Scientist: The site on transcription elongation factor GreA mixes nonpolar side chains with glutamates and serines. How does a minibinder cover such a surface when burying a polar group costs it its water?

The target sequence is: MSEEKVFPMTAEGRDKLQAELEDLITRQRPEITNRIQIARSYGDLSENSEYQSAKDEQAFVEGRILTLKKMIENAEIIDPNATAADVVSLGKTVTFKELPDEEPETYAIVGSTESDPLAGKISNESAMAVALLDKKVGDKVSVPLPSGESIDVEILKVEK

The starting binder, of 67 residues, is: PSEEEKERRRLIDIFVELFKEAEGLNLIPIFFVFEDYMRKGNFKGARKFLKELRAEVEFAKEERRRQ

Predicted complex (target, then binder):
Amino acid sequence: MSEEKVFPMTAEGRDKLQAELEDLITRQRPEITNRIQIARSYGDLSENSEYQSAKDEQAFVEGRILTLKKMIENAEIIDPNATAADVVSLGKTVTFKELPDEEPETYAIVGSTESDPLAGKISNESAMAVALLDKKVGDKVSVPLPSGESIDVEILKVEK
Amino acid sequence: PSEEEKERRRLIDIFVELFKEAEGLNLIPIFFVFEDYMRKGNFKGARKFLKELRAEVEFAKEERRRQ
């Protein structure tokens, strides 16, 4: 019965999800509904690529709305100020390097609902983040790969 | 094993092979991007990413041969 997923995130992260949800409901959903109605008014839907494109977008919009509602309803707000400044936690930005001497990398640790590694945001559920959480500046951490091999990293900096 | 599990294992095997051959590339972003696709179950994105990664690995190998 109590198997609902909890979505850890910062208050800022939740605010961003709420803004996206509002835009979907108040702007995008009505816009796509109108496109569908106009396309249907032309009569022959079997050859109408605009109708099919609009239906595809409708499915995306409705699915995203449901997902966002669930994430927001089950959000767990994490305060990054609740841990020591040099300890890695959700809501903080960590700088680390692969040993022995690779270039440092910097990533914000976010809830899985906000992850975007190309934008510098890694999920708190990622293998790297799981290994780094609760560690502190100066720690050397081994991160397991699915193959059984590992990557060794050193934590250089933690910031709010 | 399910078709999803078979596909997951296949993609991971490909990734590990390419990851070992990715000398000269920044390995950490490569790992994060692949892992994020796999965690979200986006196997289509993962396949596309691996295809692009293979091309990048082969290009890097050719550049080393020319030096």

Colleague: Every structure and outcome we discuss is computed, not measured. The starting binder has no reliable placement on GreA, and it is the current lead until a trial improves on it.

Scientist: What do Leu27Ser, Ile28Val and Glu35Val do in the binder's second helix?

Colleague: Predicted affinity falls. Two nonpolar side chains shrink and a charge disappears, but neither version docks convincingly, so contacts offer no explanation.

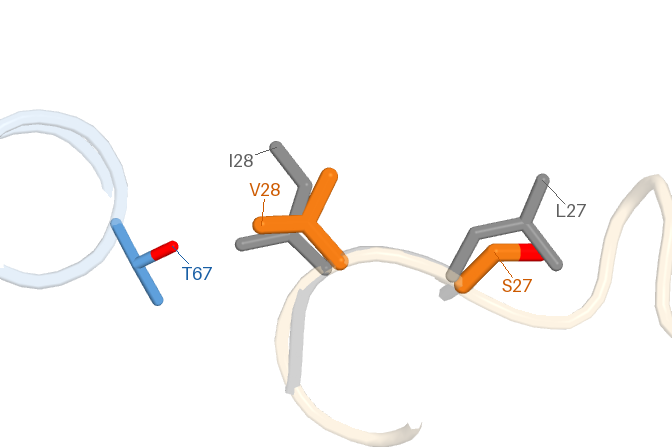
Ile28Val and Leu27Ser near target Thr67, with the old binder overlaid on the new pose, old side chains gray, new ones orange and target residues blue. Each close-up shows one of several predicted models, with close polar atoms joined by dashes; only those that persist from model to model count as bonds in the text.

Scientist: And Phe31Leu, Asp36Tyr and Lys40His, along the same helix?

Colleague: That set is computed to be unfavorable. It removes one ring and puts rings at two charged positions, with the placement still uncertain.

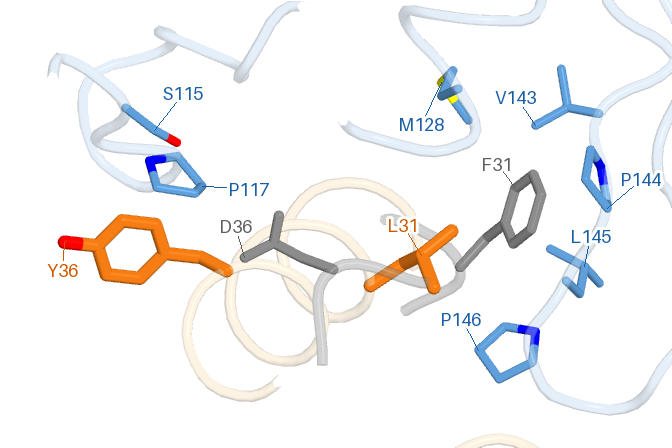
Phe31Leu and Asp36Tyr with target Ser115, Pro117, Met128 and Leu145.

Scientist: What about Pro29Lys, Glu35Asp and Arg39Met, also in that helix?

Colleague: Predicted affinity is about the same. Rearranging these charges yields no clear binding mode, and the starting design stays.

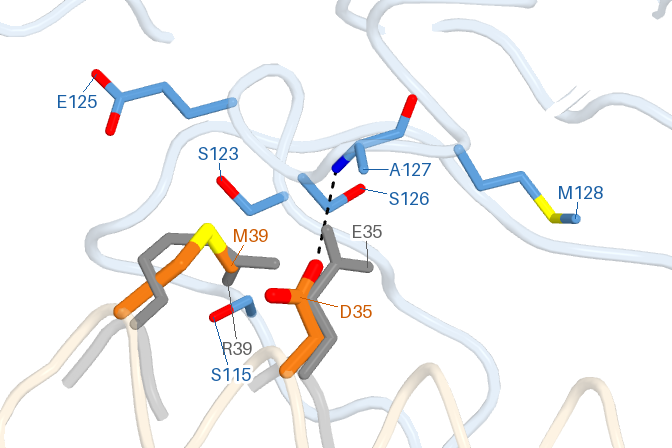
Arg39Met and Glu35Asp with target Ser123, Glu125, Ser126 and Ala127.

Scientist: Suppose Phe19Met in the first helix accompanies Ile28Arg and Asp36Trp?

Colleague: Predicted affinity is lower. Without a dependable interface, I can't assign the loss to any one mutation.

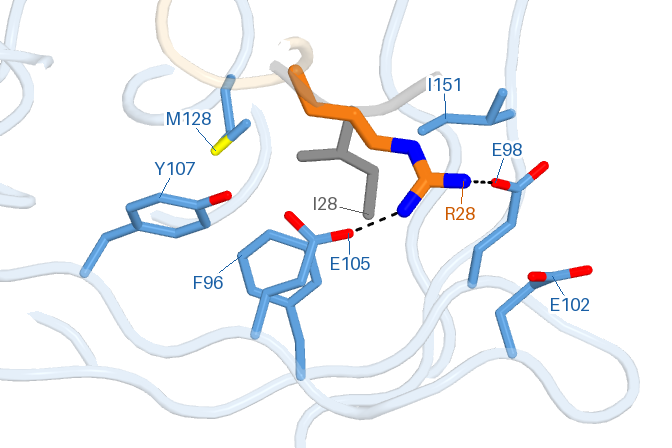
Ile28Arg with target Phe96, Glu98, Glu105 and Met128.

Scientist: What does Arg39Thr do alone?

Colleague: It is computed to be roughly neutral and isn't kept. Swapping the long cation for a short polar side chain leaves the docking unresolved.

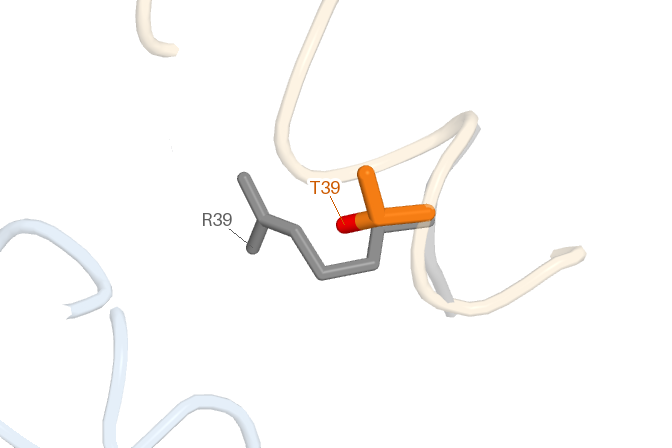
Arg39Thr, with the old binder overlaid on the new pose and no target residue near enough to draw.

Scientist: And Pro29Lys alone?

Colleague: Predicted affinity falls. Lysine frees the backbone near the start of the second helix and adds charge, but there is no trustworthy pose to show whether either matters.

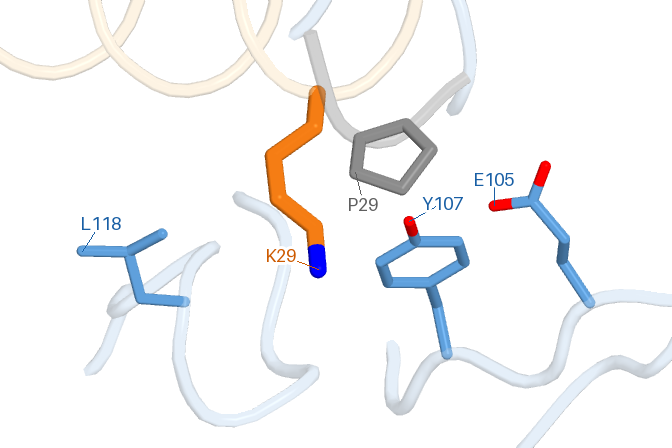
Pro29Lys with target Glu105, Tyr107 and Leu118.

Scientist: How about Lys20Ser in the first helix, with Ile28Val and Phe32Leu in the second?

Colleague: Predicted affinity rises, and this becomes the current lead. The binder now has a defined position, with its Val28 against target Phe96 and its Leu32 against target Tyr107, Ile122 and Met128. Binder Ser20 makes no lasting contact. Leucine may fit that nonpolar patch better than a rigid ring, though the three mutations aren't separated.

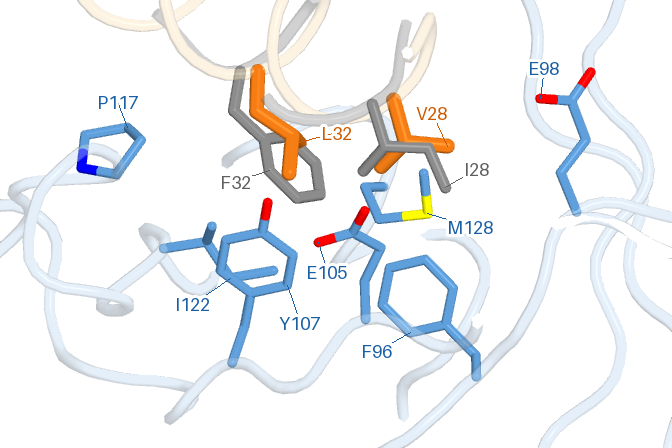
Phe32Leu and Ile28Val with target Phe96, Tyr107, Ile122 and Met128.

Scientist: From there, what does Leu32Met do?

Colleague: It is computed to be unfavorable. Leucine's fit against target Tyr107, Ile122 and Met128 gives way to an uncertain placement. Methionine is also nonpolar, so shape probably matters, with a branched side chain suiting the patch better than a flexible, linear one.

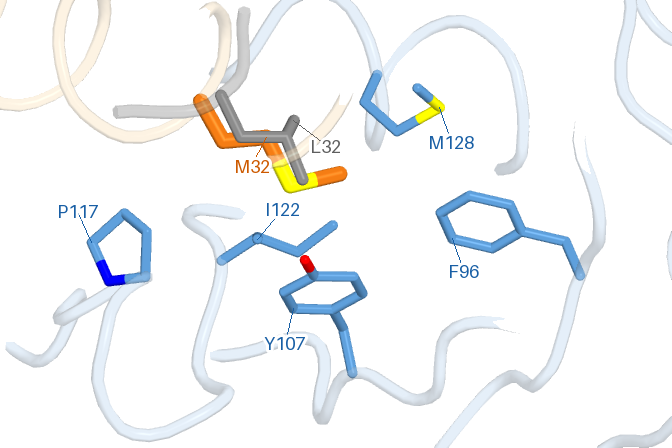
Leu32Met with target Tyr107, Pro117, Ile122 and Met128.

Scientist: What about Val28Arg with Phe31Trp?

Colleague: Predicted affinity is higher, and both carry forward. Where valine touched target Phe96, Arg28 forms salt bridges with target Glu98 and Glu105 and lies against Met128. Trp31 keeps the old ring's contacts with target Leu145 and Pro146, exchanging Ala127 for Met128 and Val143. Elsewhere, binder Phe15 gains target Pro146, while binder Asn26 loses its hydrogen bond to Glu105. Charge pairing, the larger ring or both could explain the gain.

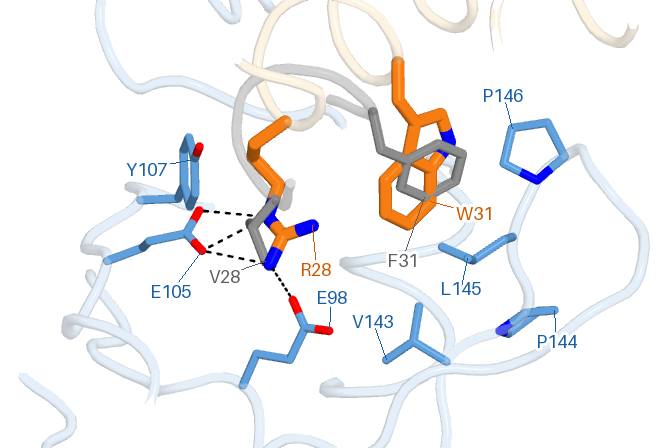
Phe31Trp and Val28Arg with target Glu98, Glu105, Val143, Leu145 and Pro146.

Scientist: And Trp31Ile, Leu32Glu and Arg39Asn together?

Colleague: Predicted affinity falls sharply. In the current lead, Trp31 and Leu32 cover nonpolar surface and Arg39 rests on target Ser123, Glu125 and Ser126; the variant has no credible docking. Putting a carboxylate on leucine's patch is a plausible cause, but it isn't isolated.

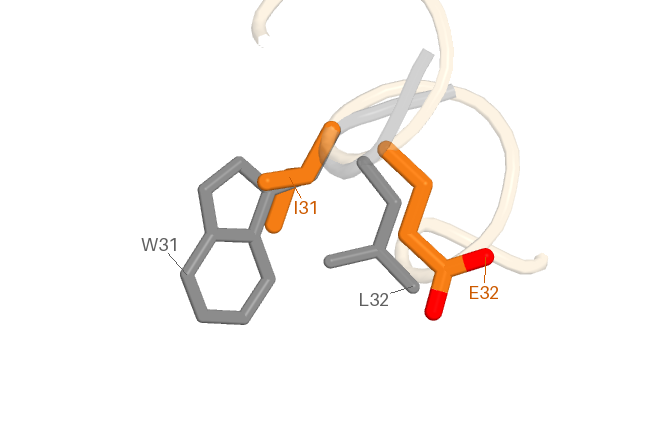
Trp31Ile and Leu32Glu, with the old binder overlaid on the new pose and no target residue within drawing range.

Scientist: What happens with Arg28Ile?

Colleague: It is computed to be favorable and gives us a new current lead. The salt bridges go, and Ile28 nestles among target Phe96, Glu105, Met128 and Ile151. Binder Pro29 also gains target Glu105, and binder Trp31 gains Ala127. I infer that covering nonpolar surface here is worth more than ion pairs, which must compete with water.

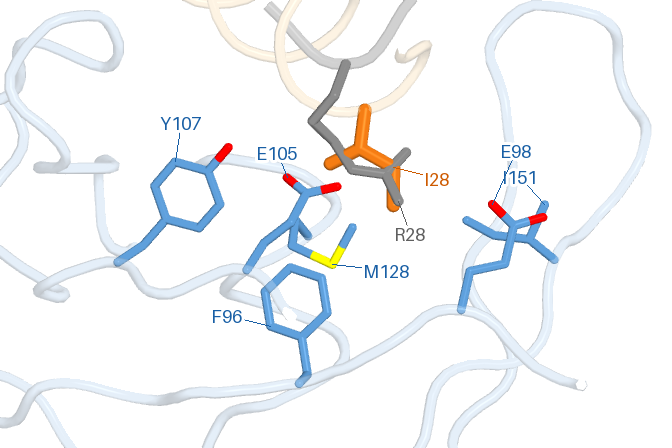
Arg28Ile with target Phe96, Glu98, Glu105, Met128 and Ile151.

Scientist: What of Asn26Asp in the binder's loop, with Leu27Arg and Glu35Asp?

Colleague: Predicted affinity is essentially unchanged, so the current lead stands. Arg27 pairs with target Glu98 where leucine had no steady partner, while Asp26 loses a faint contact with target Glu105. Binder Glu35 lay against target Ser126 and hydrogen-bonded to the Ala127 backbone, but the shorter aspartate only grazes them. Gains and losses may cancel.

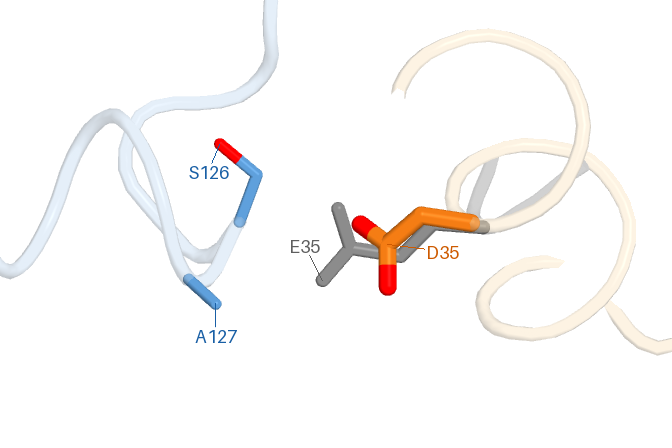
Glu35Asp with target Ser126 and Ala127.

Scientist: How do Asp13Glu, in the first helix, and Leu32Ala fare?

Colleague: Predicted affinity is far lower, and the pose becomes unreliable. Binder Asp13 had no stable contact, so suspicion falls on alanine, which is probably too small to replace leucine against target Tyr107, Ile122 and Met128.

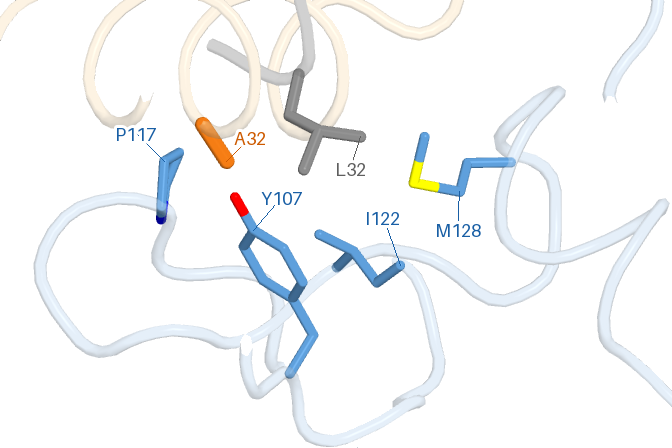
Leu32Ala with target Tyr107, Pro117, Ile122 and Met128.

Scientist: And Val16Tyr, also in the first helix, with Ile28Lys and Arg39Tyr?

Colleague: The combination is computed to be strongly unfavorable, with no settled placement. Binder Val16 only brushed target Pro146, and tyrosine there or at 39 might crowd the target's loops. Lysine may also sacrifice isoleucine's nonpolar fit, although the binder does dock with arginine at 28, so charge alone is a doubtful explanation.

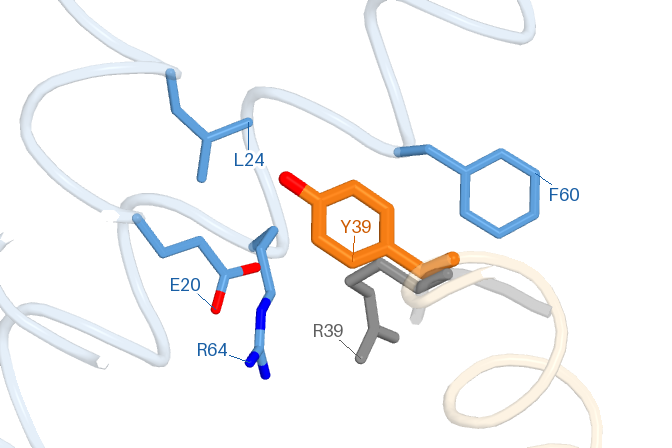
Arg39Tyr with target Glu20, Leu24, Phe60 and Arg64, the old binder overlaid on the new pose.

Scientist: What does Leu32Val do?

Colleague: Predicted affinity falls slightly, so leucine stays. Valine keeps target Tyr107 and Ile122 but loses Met128, presumably through its shorter reach. Binder Asn26 and Arg39 gain hydrogen bonds to target Glu105 and Ser115, respectively, while Arg39 leaves Glu125 and Ser126.

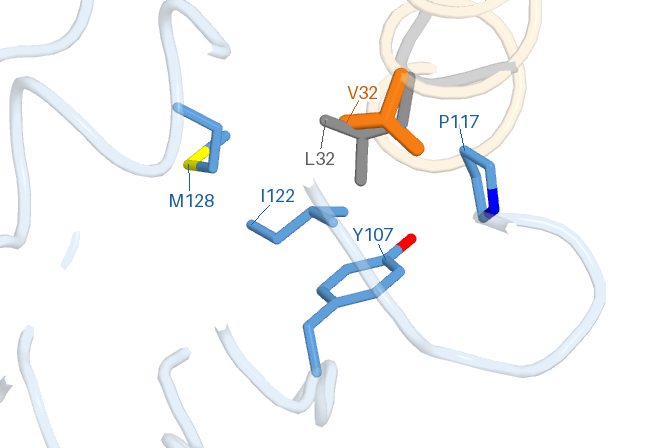
Leu32Val with target Tyr107, Pro117, Ile122 and Met128.

Scientist: What about Asn26Asp, Trp31Phe and Arg39Leu?

Colleague: Predicted affinity rises, and all three enter the current lead. Asp26 gives up a marginal contact with target Glu105. Phe31 retains target Ala127, Leu145 and Pro146 but loses Met128 and Val143, and Leu39 keeps only Ser126 of arginine's partners. Meanwhile, binder Val16 gains target Ser147, and binder Glu35 settles against Ala127. Smaller side chains may let the helices seat better, but the contacts don't clearly explain the gain.

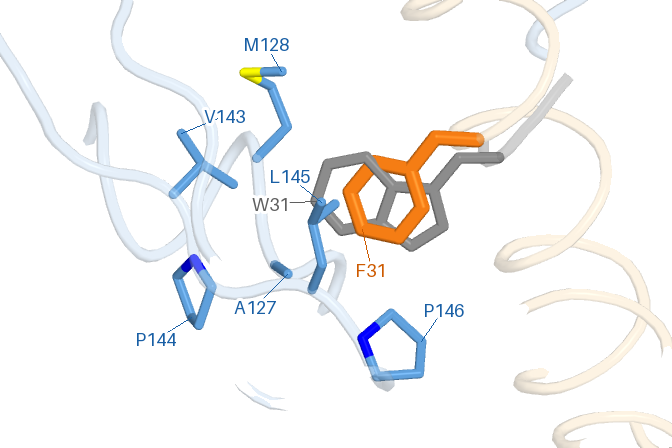
Trp31Phe with target Ala127, Met128, Val143, Leu145 and Pro146.

Scientist: And Leu32Val in this background?

Colleague: Predicted affinity holds about level, and leucine is retained. Here valine reaches the same target residues as leucine: Tyr107, Pro117, Ile122 and Met128. Binder Phe19 also gains target Ile151. Keeping Met128 may be why the shorter side chain now carries no evident cost.

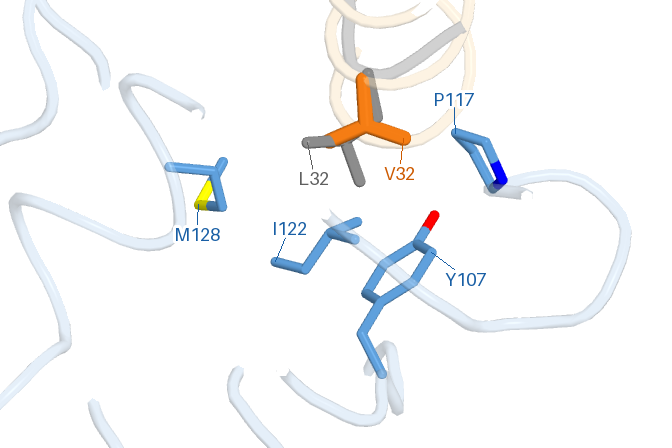
Leu32Val beside target Tyr107, Pro117, Ile122 and Met128.

Scientist: Which design is best overall?

Colleague: The one from the Asn26Asp, Trp31Phe and Arg39Leu trial. Its predicted affinity is far higher than the starting binder's, with moderate confidence in the modelled interface. Positions 28 and 31 are back to their original residues, so the net mutations are Lys20Ser, Asn26Asp, Phe32Leu and Arg39Leu.

Its sequence is: PSEEEKERRRLIDIFVELFSEAEGLDLIPIFLVFEDYMLKGNFKGARKFLKELRAEVEFAKEERRRQ

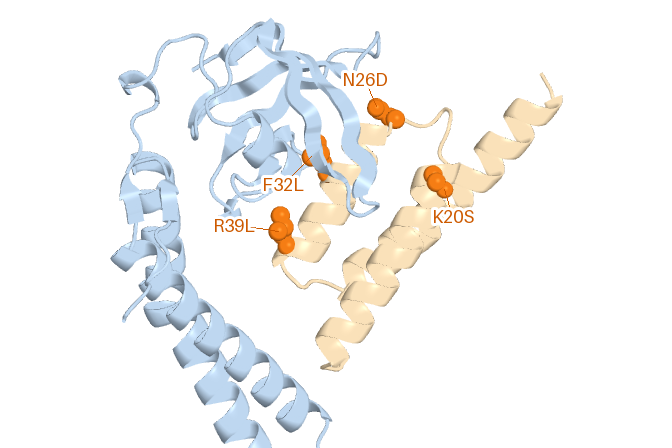
The final complex, with the target pale blue, the binder pale orange and side chains that differ from the start as orange spheres.

Scientist: So what does this target want from a binder?

Colleague: The predictions favor a nonpolar face on the binder's second helix. At 28, they prefer isoleucine to arginine against target Phe96, Met128 and Ile151, despite the nearby glutamates. At 32, they favor leucine against target Tyr107, Pro117, Ile122 and Met128, with valine close behind or level, depending on the background. At 31, either phenylalanine or tryptophan covers target Leu145 and Pro146, a stretch also met by binder Phe15, Val16 and Phe19 from the first helix.

Polar contacts border this face in the model. Binder Glu35 hydrogen-bonds to the target's Ala127 backbone, and binder Asp36 and Lys40 to target Ser115, though no trial isolates their value. The predictions argue against methionine at 32 and, less directly because other mutations accompany them, against phenylalanine, alanine or glutamate there. They favor fitting medium-sized, branched side chains to the nonpolar patches over adding salt bridges.